Substitutions in a minibinder against a bacterial DUF306 protein

The binder covers a patch of beta strands and an adjoining loop on a bacterial DUF306 domain-containing protein. Small residues (glycine, serine and threonine) make up much of this surface, with long, positively charged arginines beside them. Every structure and every effect on binding described here is computed, not measured.

Target sequence: MRIKFILASLLLISFAASGTPPPLAGVVWQWHGSKYGNDTQAKPDDPTHYSLQLKKDGSVAARLDCNRGSGKWEESDGHKLKVEILTSTRAMCAPSSLDGKFTKDLAAVQSYLFKGGELYLQLKYDSGVMRFAKP

Starting minibinder, 82 residues: QIIYLLLKNFKGKDPIVPVNISKKQRKGGKDYVDVKFPKKYASKYVRSHIKMVVSDKYDVEDGEIIKNGKKDVTLRVYLKEQ

In silico complex, binder last:
């Protein structure tokens, strides 16, 4: 009888979003899409297939649809952020996969902000914004 | 099963590395998979990434390198009984 624990996990997400800004490190952020400066967007059908975790030791774990990525991240003053995926699997995902776009966007991240309990990663040259939410 | 890894900026190159993951095995009361890949890529970073990939299917405990040949290494990844 574990249904109540699943609902409690959702409530924990709600509590983090309502009380204080979530920590940048530790959270497994799910990608809900990117909006670009040319009025286009990328929106995953399933955000659980595209995730980013910035670990406290400076390492990165990412889900890239059917692939896994790992690497490193650095934060500096003014909410500056650099994310690098250094190792990834090379499985061929479905033709509709956004693995390439998600990976390309991550490489272009320059800064972050929190808004409404969500994480927004701003891309270089005002080229776009990635939106992330907690599970 | 054979999977492929892309390594970015490995000595100025982006090599594609074949990695062979065995079926689940049991010896001495422990479950594990063996992961065979070229020795020259057996950095701590690559080993950690391989454990993450194995954790997609199994509950991973830890791993150790078991030498298996001159050009290849085998990482034994131990699995939790849950």
């Amino acid at each position: 009888m574990r249904i109540k624990f699943i609902l409690a996990s959702l409530l924990l997400i709600s509590f983090a979003a309502s009380g204080t800004p979530p920590p940048l490190a530790g959270v497994v952020w799910q990608w809900h899409g990117s909006k670009y400066g040319n009025d286009t967007q990328a929106k995953p059908d399933d955000p659980t297939h595209y995730s980013l975790q910035l670990k406290k030791d400076g390492s990165v774990a990412a889900r890239l649809d059917c692939n896994r990525g790992s690497g490193k991240w650095e934060e500096s003053d003014g909410h500056k952020l650099k994310v690098e995926i250094l190792t990834s699997t090379r499985a061929m995902c479905a033709p509709s996969s956004l693995d390439g776009k998600f990976t390309k966007d991550l490489a272009a991240v320059q800064s972050y902000l929190f808004k409404g309990g969500e994480l927004y990663l701003q891309l270089k040259y005002d080229s776009g914004v990635m939106r992330f939410a907690k599970p | 099963q054979i999977i492929y890894l892309l390594l970015k900026n490995f000595k100025g190159k982006d090599p594609i590395v074949p990695v062979n993951i065995s079926k689940k095995q049991r010896k001495g009361g422990k479950d594990y998979v063996d992961v065979k890949f070229p020795k020259k890529y057996a950095s701590k970073y690559v080993r950690s990434h391989i454990k993450m990939v194995v954790s997609d299917k199994y509950d991973v405990e830890d791993g150790e390198i078991i030498k298996n040949g001159k050009k290849d290494v085998t990482l034994r990844v131990y699995l939790k009984e849950q």

The binder's first strand pairs with a target strand, with backbone hydrogen bonds running from binder Y4, L6 and K8 to target R90, S88 and L86, respectively. The binder's helix places H49, M52 and D56 against target R68 and its surroundings. Each trial is compared with the parent, meaning the best design so far, and its substitutions are carried forward only if they improve on it.

Trial 1 makes L6E, which is inferior by the score. In the parent, binder L6 lies against target R90. Glutamate could in principle pair with that arginine, but the variant has no reliably predicted placement. Losing a nonpolar residue that favors strands may cost more here than the charge returns.

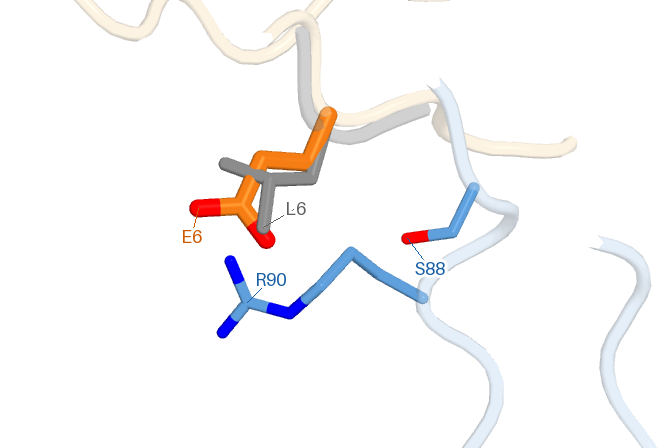
L6E is shown with target S88 and R90, with the old side chain gray, the new one orange and target residues blue. Only one of the repeated predictions is pictured each time, with dashes for its possible hydrogen bonds; the text counts only contacts that most of the models share.

Trial 2, A42D, is far less likely to bind, by the model. Binder A42 sits in a loop and makes no lasting contact with the target, yet with aspartate there the complex becomes uncertain. The contacts do not explain this loss.

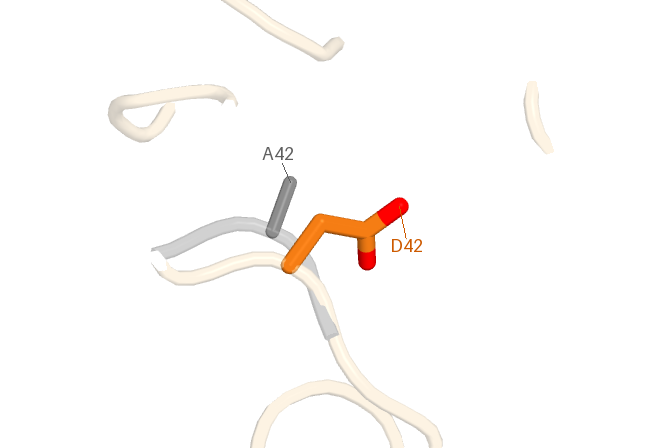
A42D is shown, with no target residue near enough to draw.

Trial 3 combines L7E, M52L and V53L and is far inferior by the score. In the parent, binder L7 rests on target T87 and binder M52 on target R68, while binder V53 only grazes target R68 and T89. The variant finds no dependable fit. Placing a charge at a nonpolar contact is a plausible cause, though either helix substitution could contribute.

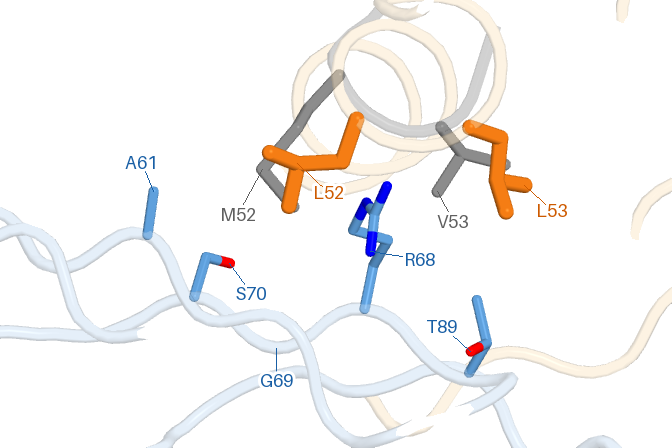
M52L and V53L are overlaid on the parent's pose, near target A61, R68, G69, S70 and T89.

Trial 4 pairs L6I with I16L, and the model rates binding far less likely. Binder L6 and I16, on the first and second strands, both touch target R90, and after the exchange the binder cannot be placed with confidence. Leucine and isoleucine differ only in where they branch, so shape seems to matter at one or both positions.

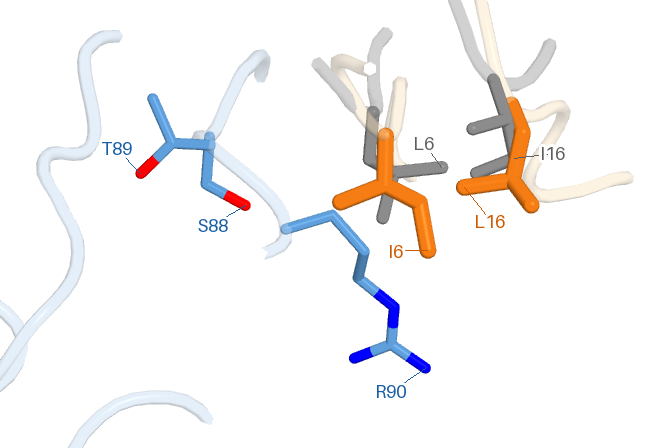
L6I and I16L appear beside target S88, T89 and R90.

In trial 5, N9G is inferior by the score. Binder N9 lies in the loop just after the first strand and has no regular partner on the target. Glycine leaves the docking uncertain, perhaps because its flexibility loosens the end of the pairing strand.

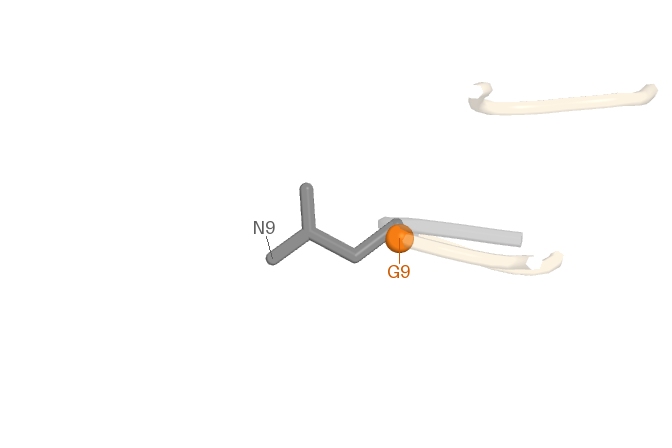
N9G is seen close up, with no target residue in drawing range.

Trial 6 introduces L5E and Y45H, giving a design far less likely to bind, by the model. Binder L5 covers target T87 and T89, whereas Y45, on the binder's helix, has no consistent contact in this parent. No convincing complex emerges. Threonine methyl groups probably suit leucine better than a carboxylate, but the two substitutions are not tested separately.

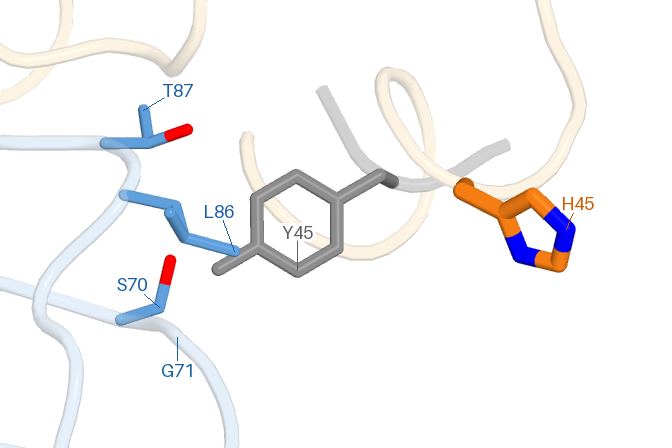
Y45H is superimposed on the parent's pose, with target S70, G71, L86 and T87.

Trial 7 changes three neighbors, Y4H, L5F and L6Q, and is inferior by the score. In the parent, this stretch bonds to the backbone of target S88 and R90 and lays side chains on T87, T89 and R90. The variant's position is unresolved. All the new residues can still form backbone hydrogen bonds, so side-chain fit or strand stability is the likelier problem.

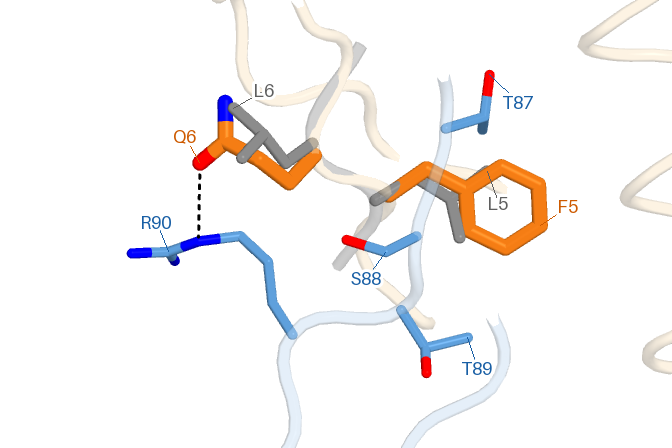
L6Q and L5F are drawn with target T87, S88, T89 and R90.

Trial 8, with L5I, L7M and I16A, is far inferior by the score. The original binder residues meet target T87, T89 and R90, and their replacements yield no trustworthy arrangement. Staying nonpolar appears not to be enough, although the effects of altered branching, length and size cannot be told apart.

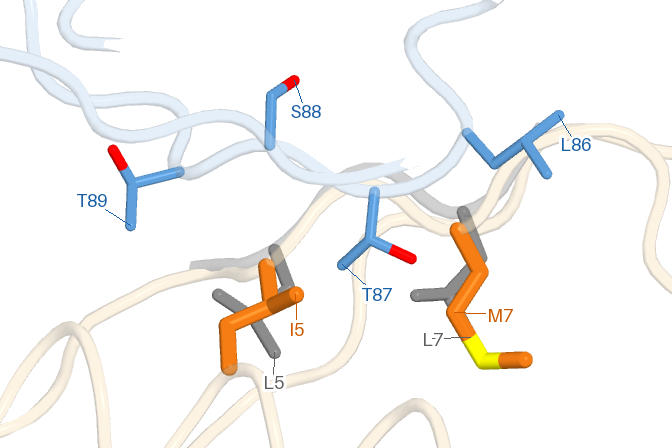
L5I and L7M are laid onto the parent's pose beside target L86, T87, S88 and T89.

Trial 9 combines L6E with H49F and is far more likely to bind, by the model. Binder H49 lay over target R68, G69, S70, T87 and S88, with a hydrogen bond to S70. F49 gives up that bond, covers the same residues and also reaches target T89. Binder E6 keeps the backbone bond to target S88 and the contact with R90, to which it adds a salt bridge.

Because L6E alone was inferior, H49F is what makes the difference once E6 is present. Target G69 has no side chain, and a flat, nonpolar ring may settle well on the shallow surface it leaves. This design becomes the parent, with both substitutions kept.

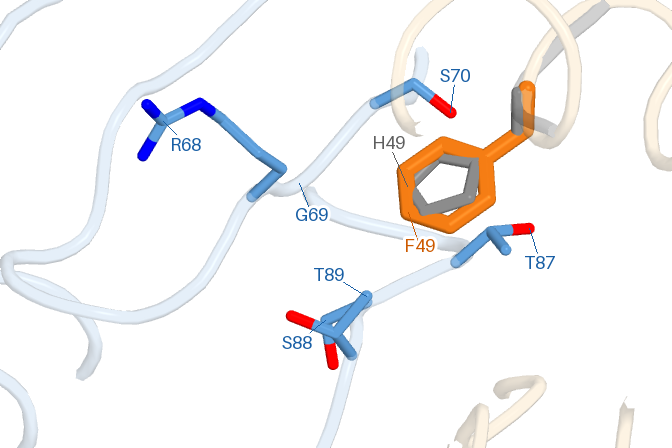
H49F is shown against target R68, G69, S70, T87, S88 and T89.

Trial 10 makes K11P, which the score rates inferior to the new parent. Neither lysine nor proline at this binder loop position holds a contact with the target. Proline may restrict the loop unfavorably, but the interface itself offers no explanation.

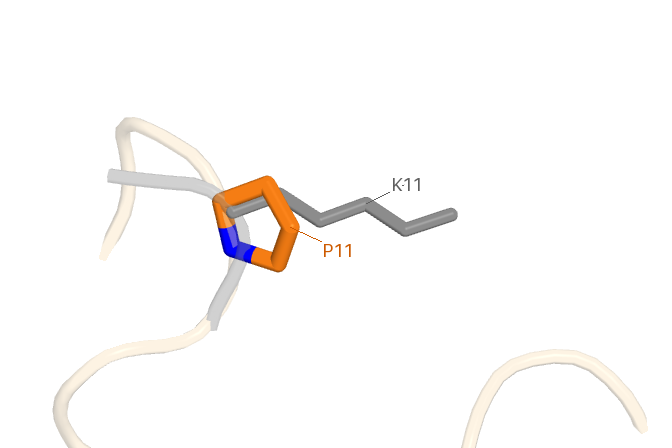
K11P is shown, with the target too distant to draw.

Trial 11, E6Y with L7D, is far less likely to bind, by the model. It removes the binder's charged partner for target R90 and the leucine resting on target T87, and no clear binding mode remains. Aspartate is short, charged and poorly suited to strands, which makes L7D a reasonable suspect, though this trial does not isolate it.

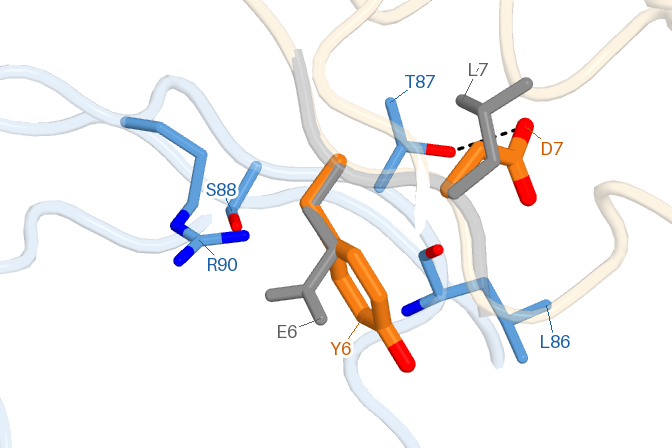
E6Y and L7D appear with target L86, T87, S88 and R90.

In trial 12, K8T is inferior by the score. Like lysine, threonine at binder position 8 touches target L86 and bonds to its backbone, so no lost contact accounts for the result. Lysine's long carbon chain may simply cover the leucine better.

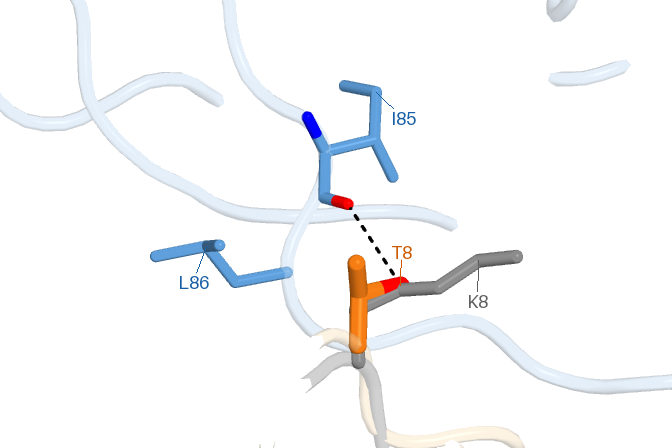
K8T is drawn beside target I85 and L86.

Trial 13 makes F49W, and binding is far less likely, by the model. Binder F49 fits over target G69 and the surrounding strand residues, but with tryptophan the binder has no well-defined placement. The larger double ring probably cannot fit between helix and target while the strands stay paired.

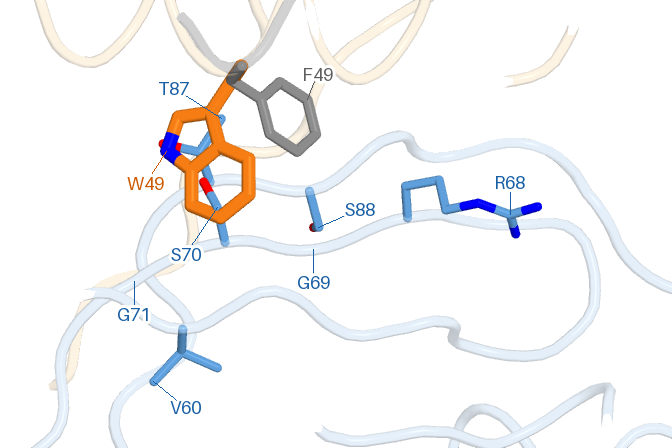
F49W is overlaid on the parent's pose among target residues including R68, G69, S70, T87 and S88.

Trial 14 joins Y45T with F49I and is inferior by the score. In this parent, binder Y45 touches target L86 and hydrogen bonds to the backbone of target G71. T45 meets target S70 instead, while I49 keeps much of phenylalanine's footprint but loses target G69 and T89.

The binder also shifts. Its E6 now bonds to the backbone of target R90 in place of S88, Y4 loses its bond to R90, and binder L7 takes over target T89 from L5 and gains a hydrogen bond to R90. This suggests that one or both helix positions help set how the strands line up.

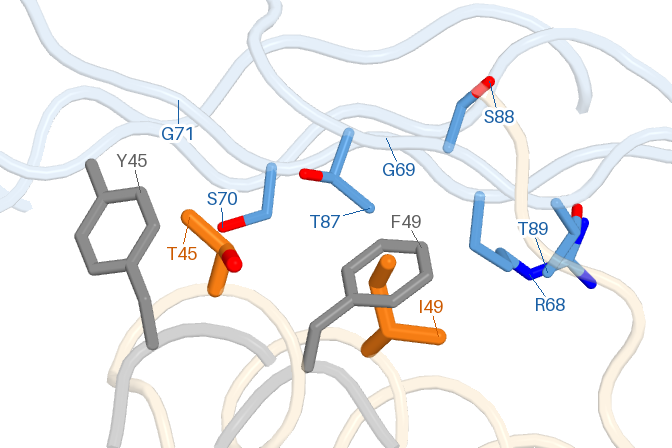
F49I and Y45T are shown with target R68 through G71 and T87 through T89.

Trial 15, E6S with F49Q, is far inferior by the score. Serine cannot form the salt bridge to target R90, and glutamine puts a flexible polar chain where the ring covered target G69. The predicted complex is unreliable. Loss of the ring would fit the other results at binder position 49, but E6S may share the cost.

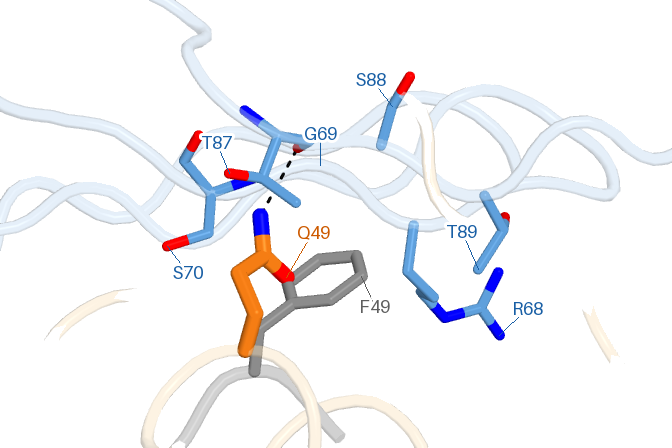
F49Q appears with target R68, G69, S70, T87, S88 and T89.

Trial 16 introduces N20T, G63M and Y78T and is superior by the score. These positions lie on the binder's second, fifth and sixth strands, and none engages the target steadily before or after. The gain might come from the binder's own fold, since threonine suits strands and glycine often destabilizes them, but no single substitution can be credited. All three pass into the new parent.

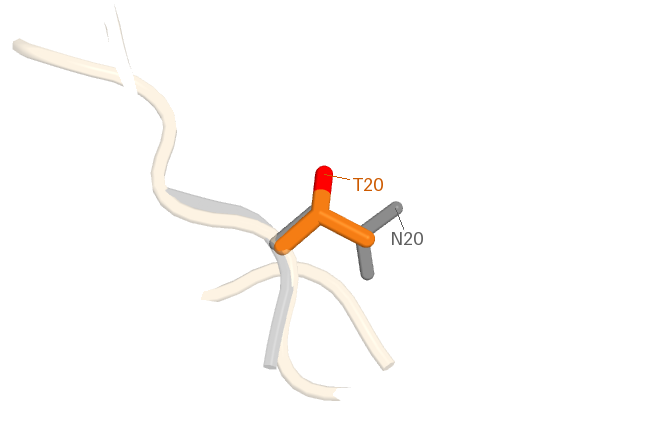
N20T is shown, with no target residue close enough to include.

Trial 17 makes E6Y alone and is about level with the parent by the score. Binder Y6 keeps the backbone bond to target S88 and still lies against R90, but lacks the salt bridge. An aromatic ring against arginine may compensate. This tolerance also points toward L7D as the trouble in trial 11, although the parent has since changed. E6 stays.

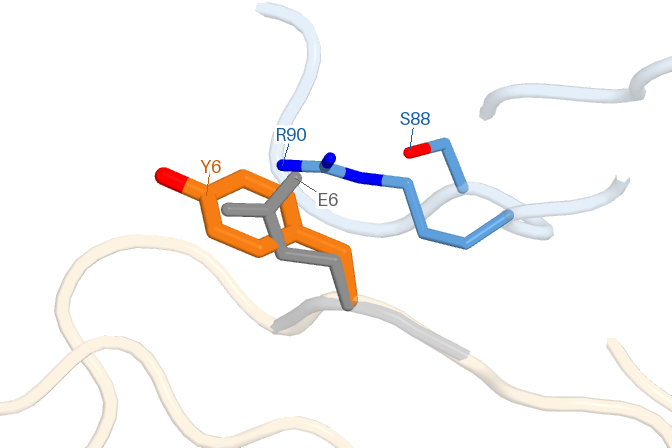
E6Y is drawn with target S88 and R90.

Trial 18 pairs L5P with I16L and is far less likely to bind, by the model. In the parent, binder L5 contacts target T89 and binder I16 contacts target R90, while the variant cannot be docked reliably. Proline lacks a backbone amide hydrogen and could distort the pairing strand. However, I16L also featured in the large loss of trial 4, so it may contribute.

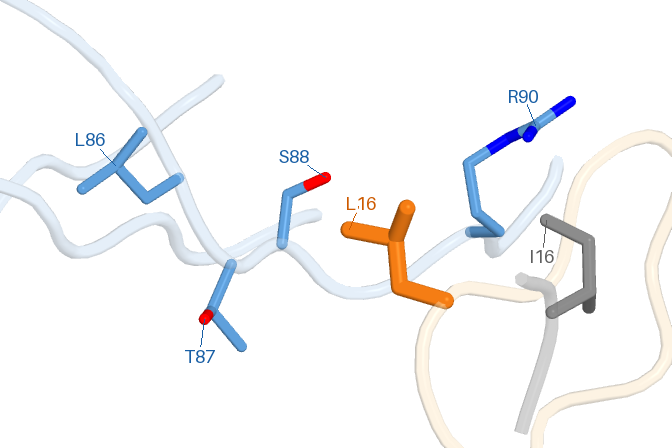
I16L is superimposed on the parent's pose, with target L86, T87, S88 and R90.

In trial 19, Y45A is superior by the score. Binder Y45 has no persistent target contact in this parent, and neither does A45, so contacts do not account for the gain. Alanine favors helices and may steady the one that carries F49. The substitution is kept.

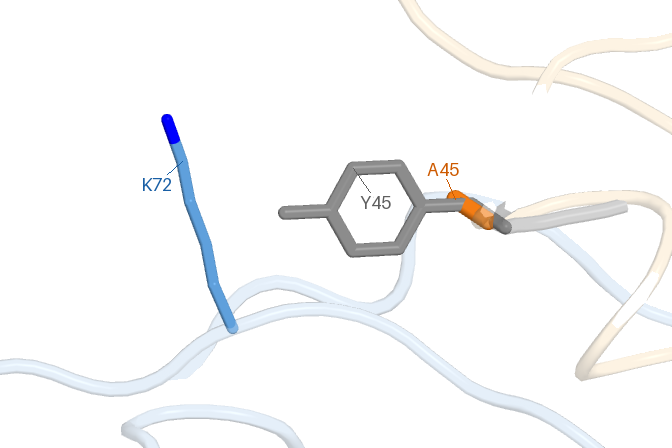
Y45A is shown near target K72.

The best design overall carries L6E, N20T, Y45A, H49F, G63M and Y78T. By the model, it is far more likely to bind than the starting design, and its interface is predicted with confidence.

Final sequence: QIIYLELKNFKGKDPIVPVTISKKQRKGGKDYVDVKFPKKYASKAVRSFIKMVVSDKYDVEDMEIIKNGKKDVTLRVTLKEQ

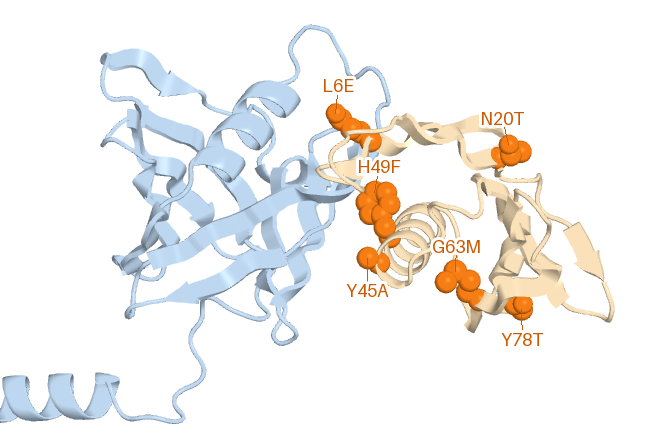
The final complex has the target in pale blue, the binder in pale orange and side chains that differ from the start as orange spheres.

For this target, the predictions favor a binder strand that pairs through positions 4, 6 and 8 with target R90, S88 and L86. They favor keeping binder L5 and L7 against the target's threonines, K8 against L86 and I16 against R90, though only K8 among these was changed alone. With F49 present, binder position 6 accepts either glutamate or tyrosine, so its salt bridge appears optional.

On the helix, the predictions favor phenylalanine at binder position 49, over target G69 and its neighbors. Nearby, binder M52 rests on target R68, and binder D56, which was never varied, forms salt bridges with target R63 and R68. Residues that suit the local fold, such as alanine at binder position 45, may help without touching the target. The predictions argue against tryptophan at 49 and against the loop substitutions N9G, K11P and A42D. On the less direct evidence of combined substitutions, they also disfavor isoleucine or glutamine at 49, acidic residues at 5 or 7, and proline in the pairing strand.